Nanobody edits against a Sel1 repeat family protein from Vibrio rotiferianus

Target, a Sel1 repeat family protein (possibly one domain of it): MEIDDEQPMYCYQQSAKQGHAKAQNNLGNMHHTGKAVNKNDRKAIHLYEQSAPKGIFESQYNVGLLYFLGRGVAKDNLQAYVWIFVSRANGYHDNNRILEKFVKTLPMMN
Starting nanobody: QVQLQESGGGLVQAGGSLRLSCTASGRTALINVMGWFRQAPGKDREFVAAIALYGGTTDNAGSVKGRFTISRDNAKNTVYLQMNSLKPEDTAVYYCAAFVFARGGRLSAKPYWGQGTQVTVSS

Computed backbone of the complex, before any changes:
């Protein structure tokens, strides 16, 4: 079943409450981007952190991103690096463009 | 609830090699990543190398790439840092770190650290 940003928020919420990791990631994305809801990175990282330990490398990457940006949590470059490293170890592959750019900016953002 | 014990530090001549070991004990089942950091006098602690304990993916700081190799023996809960072609600028206290999931699935805000082991590289 494909879930997109045009479906009711209710469907994402129900699936995420049942512990479905992809739904938790997708609902986190909605809160992070402000699609269908007001932007709320505290809710976004909370949802990503429920999904990430279940092996969803997109959620692992997204947790790392929010720690890197200091959005929804205090900025923490060590947490950011570790989560991005874990995401890569679990198979995250963004055609080496976005991840490569992100890695090159980590030292400069310290 | 995780304890880390480092060993293998010492004095070595430039161009020489050392192997550091770090053994984890306690609640080790939740450790996902282990790594090495170092701190030279008057400097901030800096990243050296990391390894994912499942899958074996590694990462090294650019300054040690090609010279240092991180590896693991999961049966012994031990991570190794093989340090070759050592330079005086590698002189530092080397700290082992372990990154674990906290209760609720979140990585611990603070890693577990070992006590450190001194590596001194003479010219």
């Amino acid at each position: 079943m494909e879930i997109d940003d045009e479906q009711p928020m209710y469907c994402y919420q129900q699936s995420a409450k049942q512990g479905h990791a992809k739904a938790q990631n997708n609902l986190g994305n909605m809160h992070h981007t402000g699609k269908a809801v007001n932007k709320n990175d505290r809710k976004a990282i909370h949802l990503y952190e429920q999904s990430a330990p279940k092996g969803i490398f997109e959620s692992q990457y997204n947790v790392g991103l929010l720690y890197f940006l200091g959005r929804g949590v205090a900025k923490d470059n060590l947490q950011a690096y570790v989560w991005i490293f874990v995401s890569r170890a679990n198979g995250y592959h963004d055609n080496n463009r976005i991840l490569e750019k992100f890695v090159k900016t980590l030292p400069m953002m310290n | 609830q995780v304890q880390l014990q480092e060993s293998g530090g010492g004095l070595v001549q430039a161009g020489g090699s050392l192997r550091l070991s770090c053994t984890a004990s306690g609640r080790t089942a939740l450790i996902n990543v282990m790594g090495w950091f170092r701190q030279a006098p008057g400097k901030d602690r800096e990243f050296v190398a990391a390894i994912a304990l499942y899958g074996g993916t590694t990462d090294n700081a650019g300054s040690v790439k090609g010279r240092f190799t991180i590896s693991r023996d999961n049966a012994k809960n031990t991570v190794y840092l093989q340090m070759n072609s050592l330079k005086p600028e590698d002189t530092a206290v080397y700290y082992c770190a372990a990154f674990v999931f906290a209760r609720g699935g979140r990585l611990s805000a603070k890693p577990y650290w070992g006590q450190g082991t001194q590596v001194t590289v003479s010219s």

The modelled site on the target is mostly helical. Its helices offer a greasy, aromatic surface (L78, V82, W83, F85, V86) with Y81 and small or polar residues (P53, Q79, A89, N90) around it and charges nearby (E49, R88, E100, K104). Loops add R97, P107, M108 and M109. Residues are numbered sequentially along each chain shown, not by an antibody scheme. Every pose and effect here is computed, the effects as interface scores from a structure prediction model, and no experiment has confirmed them. Each variant is compared with the parent sequence, the best design so far; edits join the parent only when the variant outscores it.

1. What happens when S108L/A109P changes two neighbors in CDR3 of the starting nanobody? The model gives the starting design no dependable pose, so the old contacts of S108 and A109 cannot be read.
Prediction: The variant is superior by the score, and both edits enter the parent sequence. L108 and P109 each make only light contact with the target's Q79. Contacts this slight do not explain the gain, and the two edits cannot be told apart.

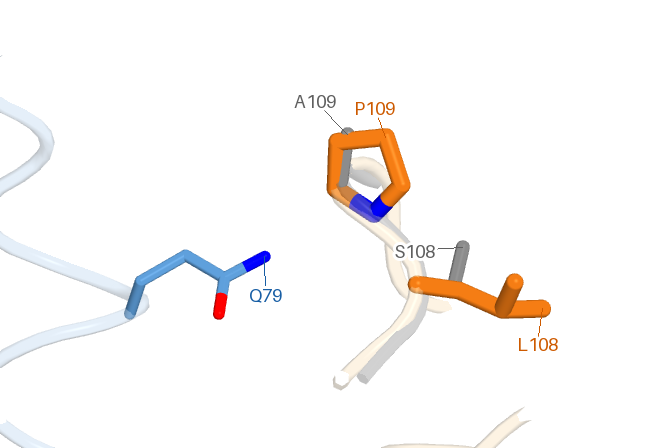
S108L/A109P near the target's Q79, with the old side chains gray, the new ones orange and the target blue; the old binder is laid onto the new pose. Only one of the repeated predictions is pictured each time, with dashes for its possible hydrogen bonds; the text counts only contacts that most of the models share.

2. Can CDR2 do without its acid? The variant is D59M/L108S. In the parent sequence, D59 hydrogen-bonds to the target's Y81, lies against its F85 and forms a salt bridge with its R88. L108, in CDR3, lightly touches the target's Q79.
Prediction: Predicted binding is weaker, and the parent sequence stands. The model no longer finds a pose it can trust, so M59 and S108 have no readable contacts. Methionine has no charge to offer R88, which may contribute, but L108S changes at the same time.

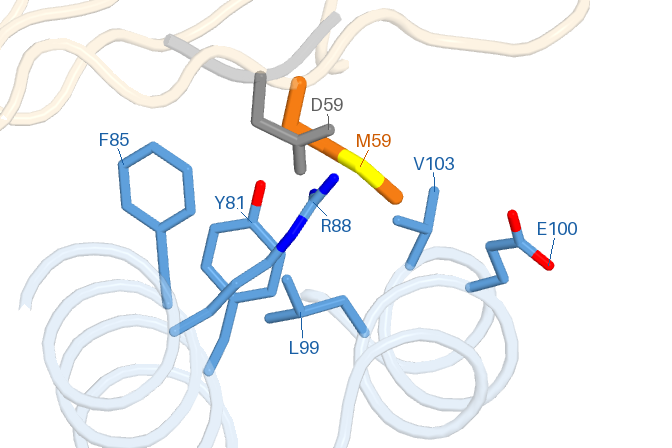
D59M in CDR2, with the target's Y81, F85, R88, L99, E100 and V103.

3. What if the same acid becomes a small aliphatic residue while CDR3 gains a polar one? The variant is D59V/L107Q. D59 has the contacts just described, with the target's Y81, F85 and R88. The backbone of L107 hydrogen-bonds to the target's Q79, and the residue also packs against Q79, V82 and W83.
Prediction: Predicted binding is much weaker, and neither edit is kept. Again no reliable pose emerges. Valine removes the negative charge facing R88, and glutamine is more polar than the leucine it replaces beside V82 and W83. Either change could plausibly hurt, and this variant cannot separate them.

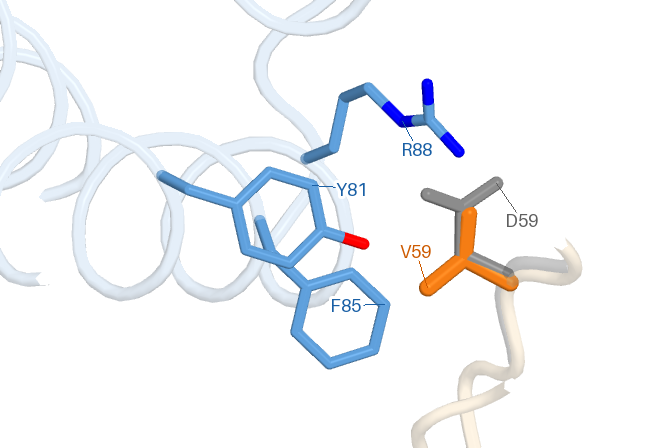
D59V near the target's Y81, F85 and R88, with the variant laid onto the earlier design's pose.

4. Must the two leucines of CDR3 stay greasy? The variant is L107K/L108Q. L107 makes the backbone hydrogen bond to the target's Q79 and the contacts with Q79, V82 and W83, while L108 only grazes Q79.
Prediction: The score hardly moves, and the parent sequence is unchanged. K107 keeps just a light touch on the target's P53 and W83. Q108, however, hydrogen-bonds to the target's Y67 and rests against Y67 and Q79. Elsewhere F101 reaches V82 and V86, and the backbone of P109 hydrogen-bonds to Q79. These new contacts may offset the lost leucine packing.

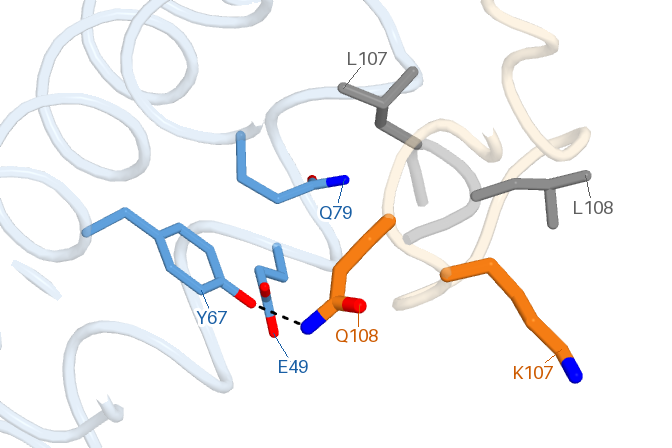
L107K/L108Q near the target's E49, Y67 and Q79, with the old binder laid onto the new pose.

5. Is the shape of D59 enough without its charge? The variant is D59N/P111A. D59 still has its hydrogen bond to the target's Y81, its contact with F85 and its salt bridge with R88. P111, late in CDR3, sits against the target's L78.
Prediction: The variant is inferior by the score and is set aside. No dependable pose is found for N59 or A111. Asparagine is close to aspartate in size but neutral, so losing the charge near R88 is a reasonable suspect. P111A could also contribute.

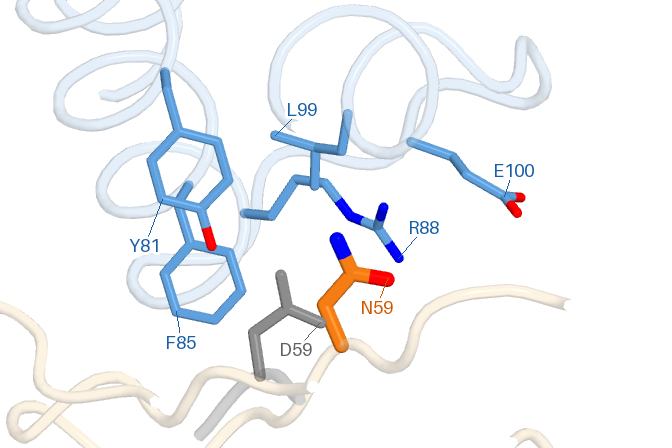
D59N in CDR2, with the target's Y81, F85, R88, L99 and E100.

6. Does one added hydroxyl matter in CDR3? The edit is F101Y, and in the parent sequence F101 packs against the target's W83.
Prediction: Predicted binding is weaker, so F101 stays. The model offers no pose firm enough to show what Y101 touches. Tyrosine keeps the aromatic ring but is more polar, which may suit this greasy contact less well in this parent sequence.

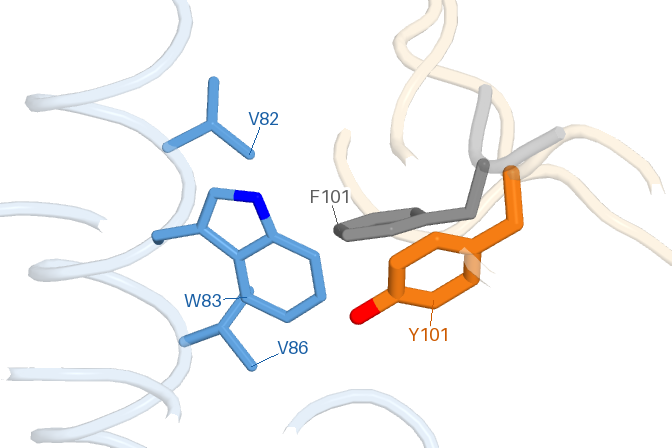
F101Y in CDR3, with the target's V82, W83 and V86.

7. Is there room for a large aromatic residue at position 51? The edit is I51W, in CDR2, where I51 makes slight contact with the target's F85.
Prediction: The variant is inferior by the score, and I51 remains. No trustworthy pose is available for W51. Tryptophan is much bulkier than isoleucine, so crowding is a possible reason, though the contacts cannot show it.

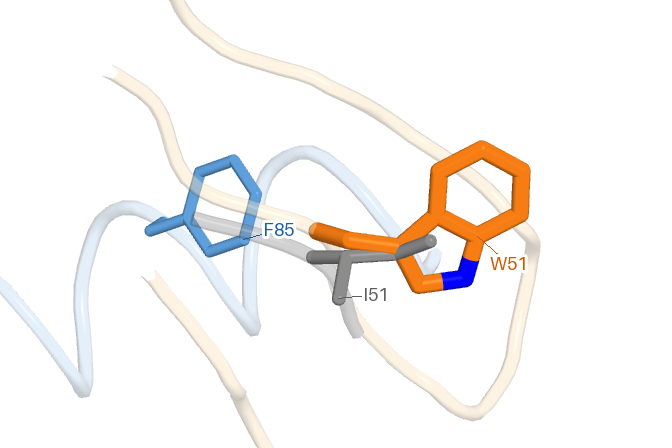
I51W in CDR2, with the target's F85.

8. Can an aliphatic side chain replace the ring at position 99? The edit is F99L, in CDR3. F99 packs against the target's L78 and V82.
Prediction: Predicted binding is much weaker, and F99 is retained. The pose can no longer be relied on, leaving L99 without readable contacts. Leucine is also greasy but smaller and not aromatic, so it probably fills this hydrophobic spot less fully.

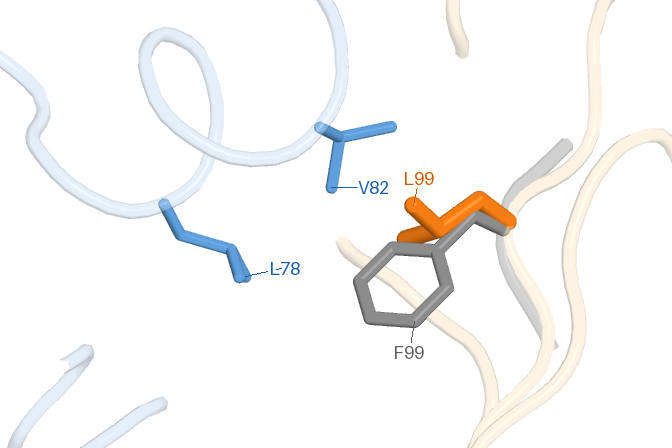
F99L near the target's L78 and V82, with the variant laid onto the earlier design's pose.

9. What does a small hydroxyl do in place of a glycine? The edit is G55S, in CDR2, where G55 has no steady contact with the target.
Prediction: Predicted binding is much stronger, and S55 joins the parent sequence. S55 itself makes only slight contact with the target's A89. Elsewhere, the binder's F47 now lies against the target's K104, and D59 forms a salt bridge with R97, though D59 also sits near the like-charged E100. The new salt bridge may help, but the light touch of S55 does not account for so large an effect.

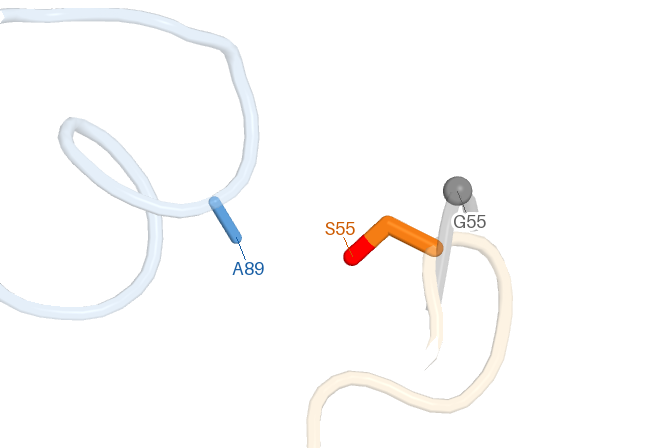
G55S in CDR2, with the target's A89.

10. What do two tyrosines bring to CDR3? The variant is P109Y/K110Y. P109 lightly touches the target's D76 and Q79, while K110 has no steady contact.
Prediction: The variant is superior by the score, and both edits are carried forward. Y109 packs against the target's Q79 and V82; Y110 still has no steady contact. F101 also meets V82, and L107 moves from Q79 and V82 to E49 and P53, while R106 loses its salt bridge with E49. The larger aromatic surface of Y109 is a plausible source of the gain, but the pair was changed together.

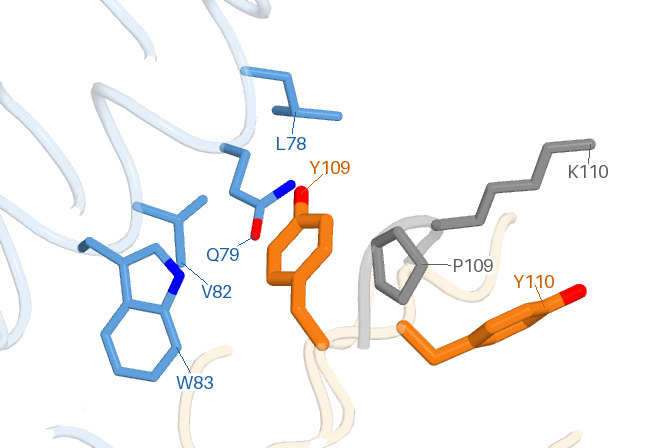
P109Y/K110Y near the target's L78, Q79, V82 and W83, with the old binder laid onto the new pose.

11. Can CDR2 exchange a greasy residue for a polar one and an aromatic for an aliphatic? The variant is I51N/Y54I. I51 lightly meets the target's F85. Y54 rests on the target's A89 and hydrogen-bonds to its N90.
Prediction: Predicted binding is much weaker, and the parent sequence stays as it is. No pose is dependable enough to read. Isoleucine has no side-chain group with which to replace tyrosine's hydrogen bonding, and this may matter, but I51N is an equally open suspect.

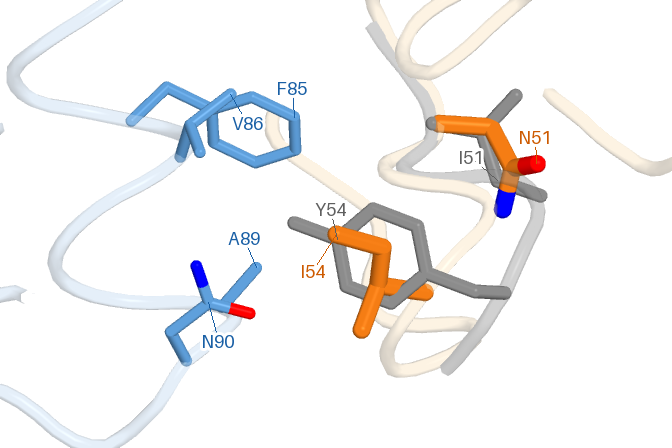
I51N/Y54I near the target's F85, V86, A89 and N90, with the variant laid onto the earlier design's pose.

12. How much depends on the ring at position 101 once Y109 is present? The variant is I51V/F101T. I51 lightly touches the target's F85, and F101 now packs against V82, W83 and V86.
Prediction: The result is practically level with the parent sequence, which is retained. V51 keeps the light touch on F85, but T101 has no steady contact. Y109 also loses its packing against Q79. In exchange, D59 forms a salt bridge with the target's R88, and R106 both packs against E49 and pairs with it. These charge pairs may compensate for the lost greasy contact.

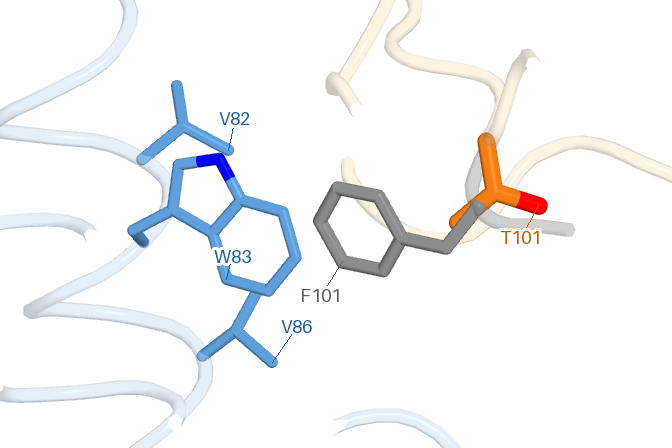
F101T in CDR3, with the target's V82, W83 and V86.

13. Will another ring serve at position 109? The edit is Y109H, in CDR3, where Y109 packs against the target's Q79 and V82.
Prediction: Predicted binding is much weaker, and Y109 is kept. The pose shifts, and H109 only grazes the target's D76 and Q79. R45 now packs against M108, Y110 against N110 and P111 against L78. Lost are D44's contact with P107, R45's backbone pairing with M108 and F47's contact with K104. Histidine is smaller and more polar than tyrosine, which may suit V82 poorly.

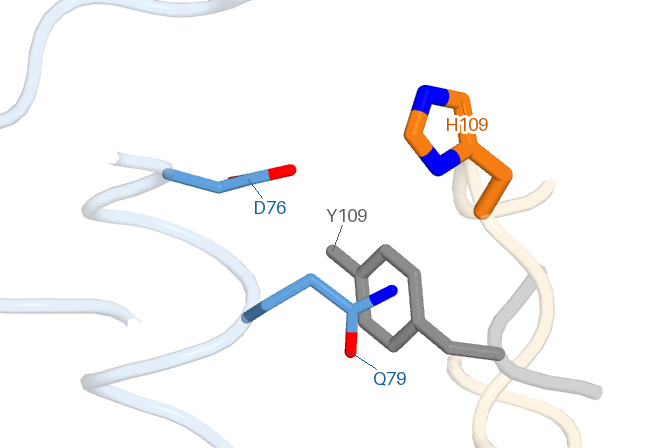
Y109H near the target's D76 and Q79, with the old binder laid onto the new pose.

14. Does a longer side chain fit at position 52? The edit is A52M, in CDR2, where A52 packs against the target's F85.
Prediction: The variant is far inferior by the score, and A52 stays. The model gives no pose that can be trusted, so M52's surroundings remain unknown. Methionine is much longer than alanine, and crowding near F85 is a likely but unproven reason.

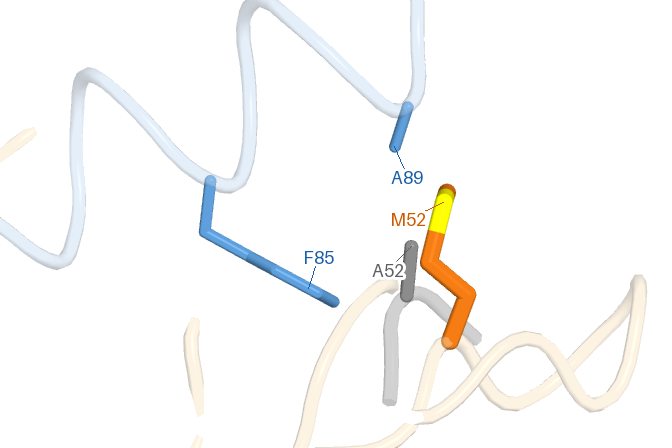
A52M in CDR2, with the target's F85 and A89.

15. Does F101Y, seen earlier, behave the same in the current parent sequence? F101 now packs against the target's V82, W83 and V86, a broader contact than before.
Prediction: The score is essentially unchanged, and F101 is retained. Y101 packs against the target's P53, W83 and V86. L108 gains contact with E49, while L107 gives up E49, P53 and W83. The aromatic ring is preserved, which may be why tyrosine is tolerated here, although the same edit weakened predicted binding in the earlier parent sequence.

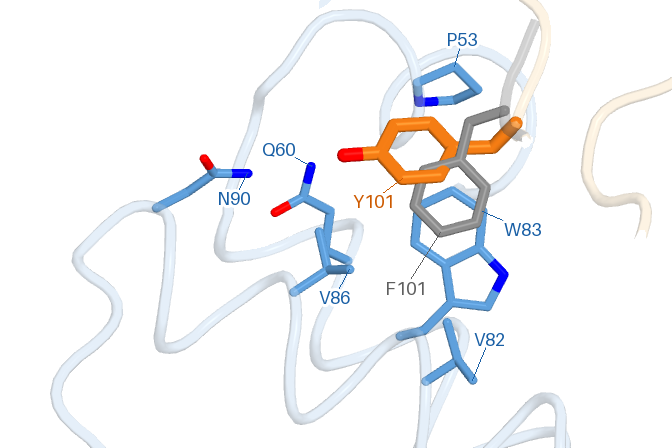
F101Y in CDR3, with the target's P53, Q60, V82, W83, V86 and N90.

16. Can position 109 carry a negative charge? The variant is I51L/Y109D. I51 lightly touches the target's F85, and Y109 packs against Q79 and V82.
Prediction: Predicted binding is much weaker, and neither edit is adopted. L51 keeps its slight contact with F85, whereas D109 only brushes Q79. The pose shifts: L107 gains Q79 and V82, and R45 packs against M108, but D59 loses its salt bridge with R97, and D44 its contact with P107. R45's backbone pairing with M108 also goes. A charged side chain is a poor match for greasy V82, though I51L is not excluded as a cause.

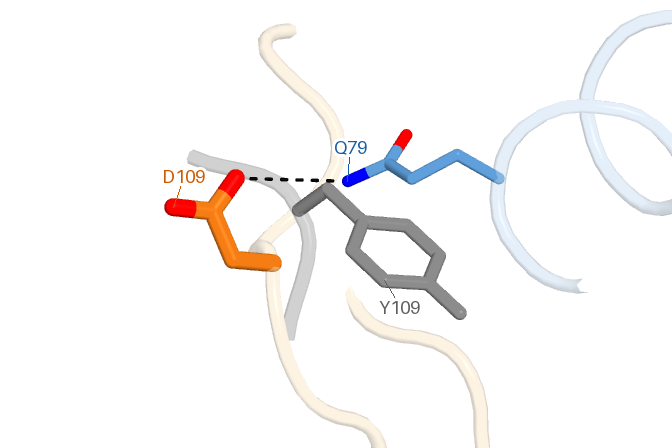
Y109D near the target's Q79, with the old binder laid onto the new pose.

17. What if histidine returns at position 109 alongside a new tyrosine? The variant is A102Y/Y109H, both in CDR3. A102 lightly touches the target's P53, and Y109 has its contacts with Q79 and V82.
Prediction: The variant is far inferior by the score, and the parent sequence holds. Y102 finds no steady contact, and H109 only skims L78 and Q79. In the shifted pose, R106 pairs with E49 and hydrogen-bonds to Y67, and L107's backbone hydrogen-bonds to Q79. Yet F37 loses L78, F47 loses K104 and T57 loses F85. The loss of tyrosine's packing agrees with the outcome of Y109H alone; what A102Y adds is unclear.

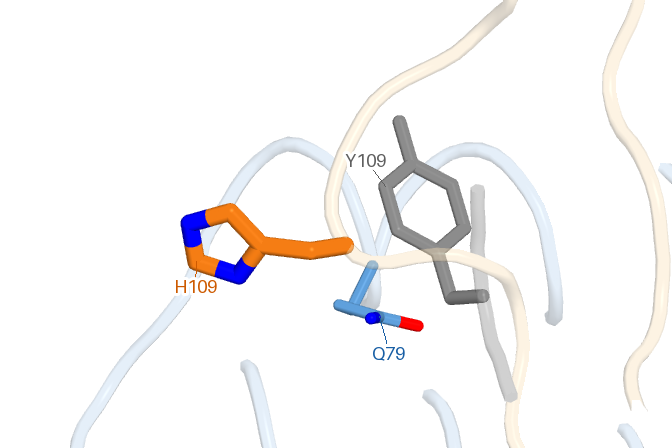
Y109H near the target's Q79, with the old binder laid onto the new pose.

18. What remains if position 109 loses its ring and position 52 is lengthened? The variant is A52M/Y109A. A52 packs against the target's F85, and Y109 against its Q79 and V82.
Prediction: Predicted binding is much weaker, and both edits are dropped. No reliable pose is found. A52M is already harmful alone by the score, so it may suffice to explain the result; alanine also removes nearly all of tyrosine's packing surface.

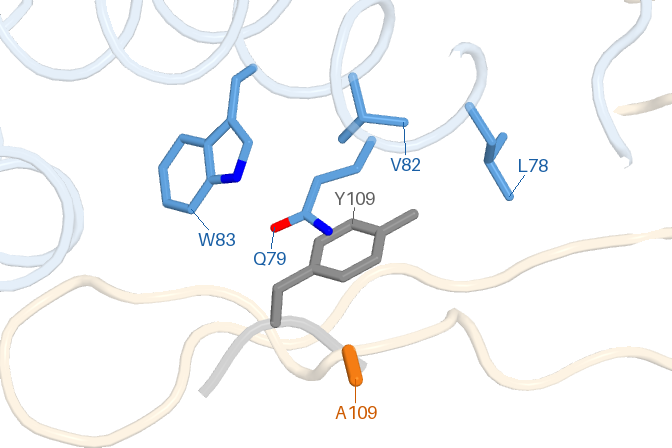
Y109A near the target's L78, Q79, V82 and W83, with the variant laid onto the earlier design's pose.

The best design overall is the parent sequence reached with P109Y/K110Y. It differs from the starting nanobody by G55S, S108L, A109Y and K110Y, and its predicted binding is much stronger, with a confident modelled interface.

Final nanobody: QVQLQESGGGLVQAGGSLRLSCTASGRTALINVMGWFRQAPGKDREFVAAIALYSGTTDNAGSVKGRFTISRDNAKNTVYLQMNSLKPEDTAVYYCAAFVFARGGRLLYYPYWGQGTQVTVSS

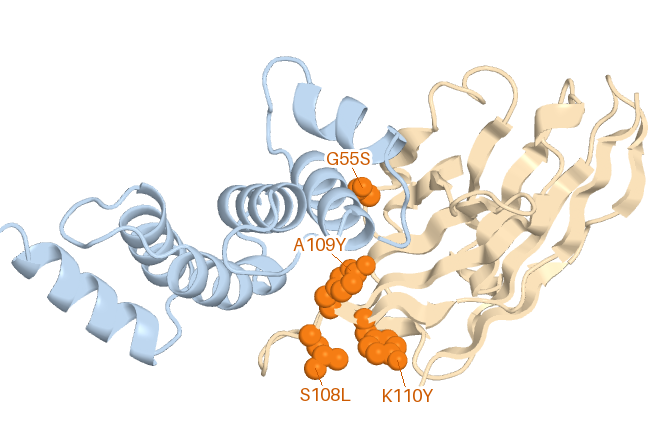
The whole final complex, with the target pale blue, the binder pale orange, and the side chains that differ from the start shown as orange spheres.

What does this target want from a binder? The predictions favor aromatic side chains in CDR3 over the greasy helical surface. F99 meets the target's L78 and V82, and leucine there is much weaker by the score. Y109 covers Q79 and V82; histidine alone is strongly unfavorable, and aspartate and alanine also fail, though each came with a second edit. Position 101 is more forgiving: F101 touches V82, W83 and V86, but its replacements range from weaker to neutral depending on the parent sequence and the accompanying edit.

In CDR2, the predictions favor a small residue at 52, where A52 sits against F85 and methionine is costly. Position 51 seems to suit a modest aliphatic residue: tryptophan is unfavorable, and valine is tolerated alongside F101T. D59 is best kept acidic. It hydrogen-bonds to Y81 and pairs with R97 and K104 in the final model, and every variant that replaces it scores lower, though always with another edit present. Y54 contacts A89 and N90, but its own importance was never isolated. Serine at 55 is strongly favored over glycine, for reasons the contacts do not fully show.

Some questions stay open. L107 lies against E49, P53 and W83, yet L107K/L108Q is neutral, so leucine may not be essential there. Y110 has no steady contact, and its share of the gain is unknown. The framework also takes part in the model: F37 meets L78 and M108, F47 meets Y81 and K104, and R45 pairs through its backbone with M108. Several harmful edits at 109 disturb these framework contacts. What the predictions disfavor most clearly, then, is shrinking F99, replacing Y109 with histidine, or lengthening A52.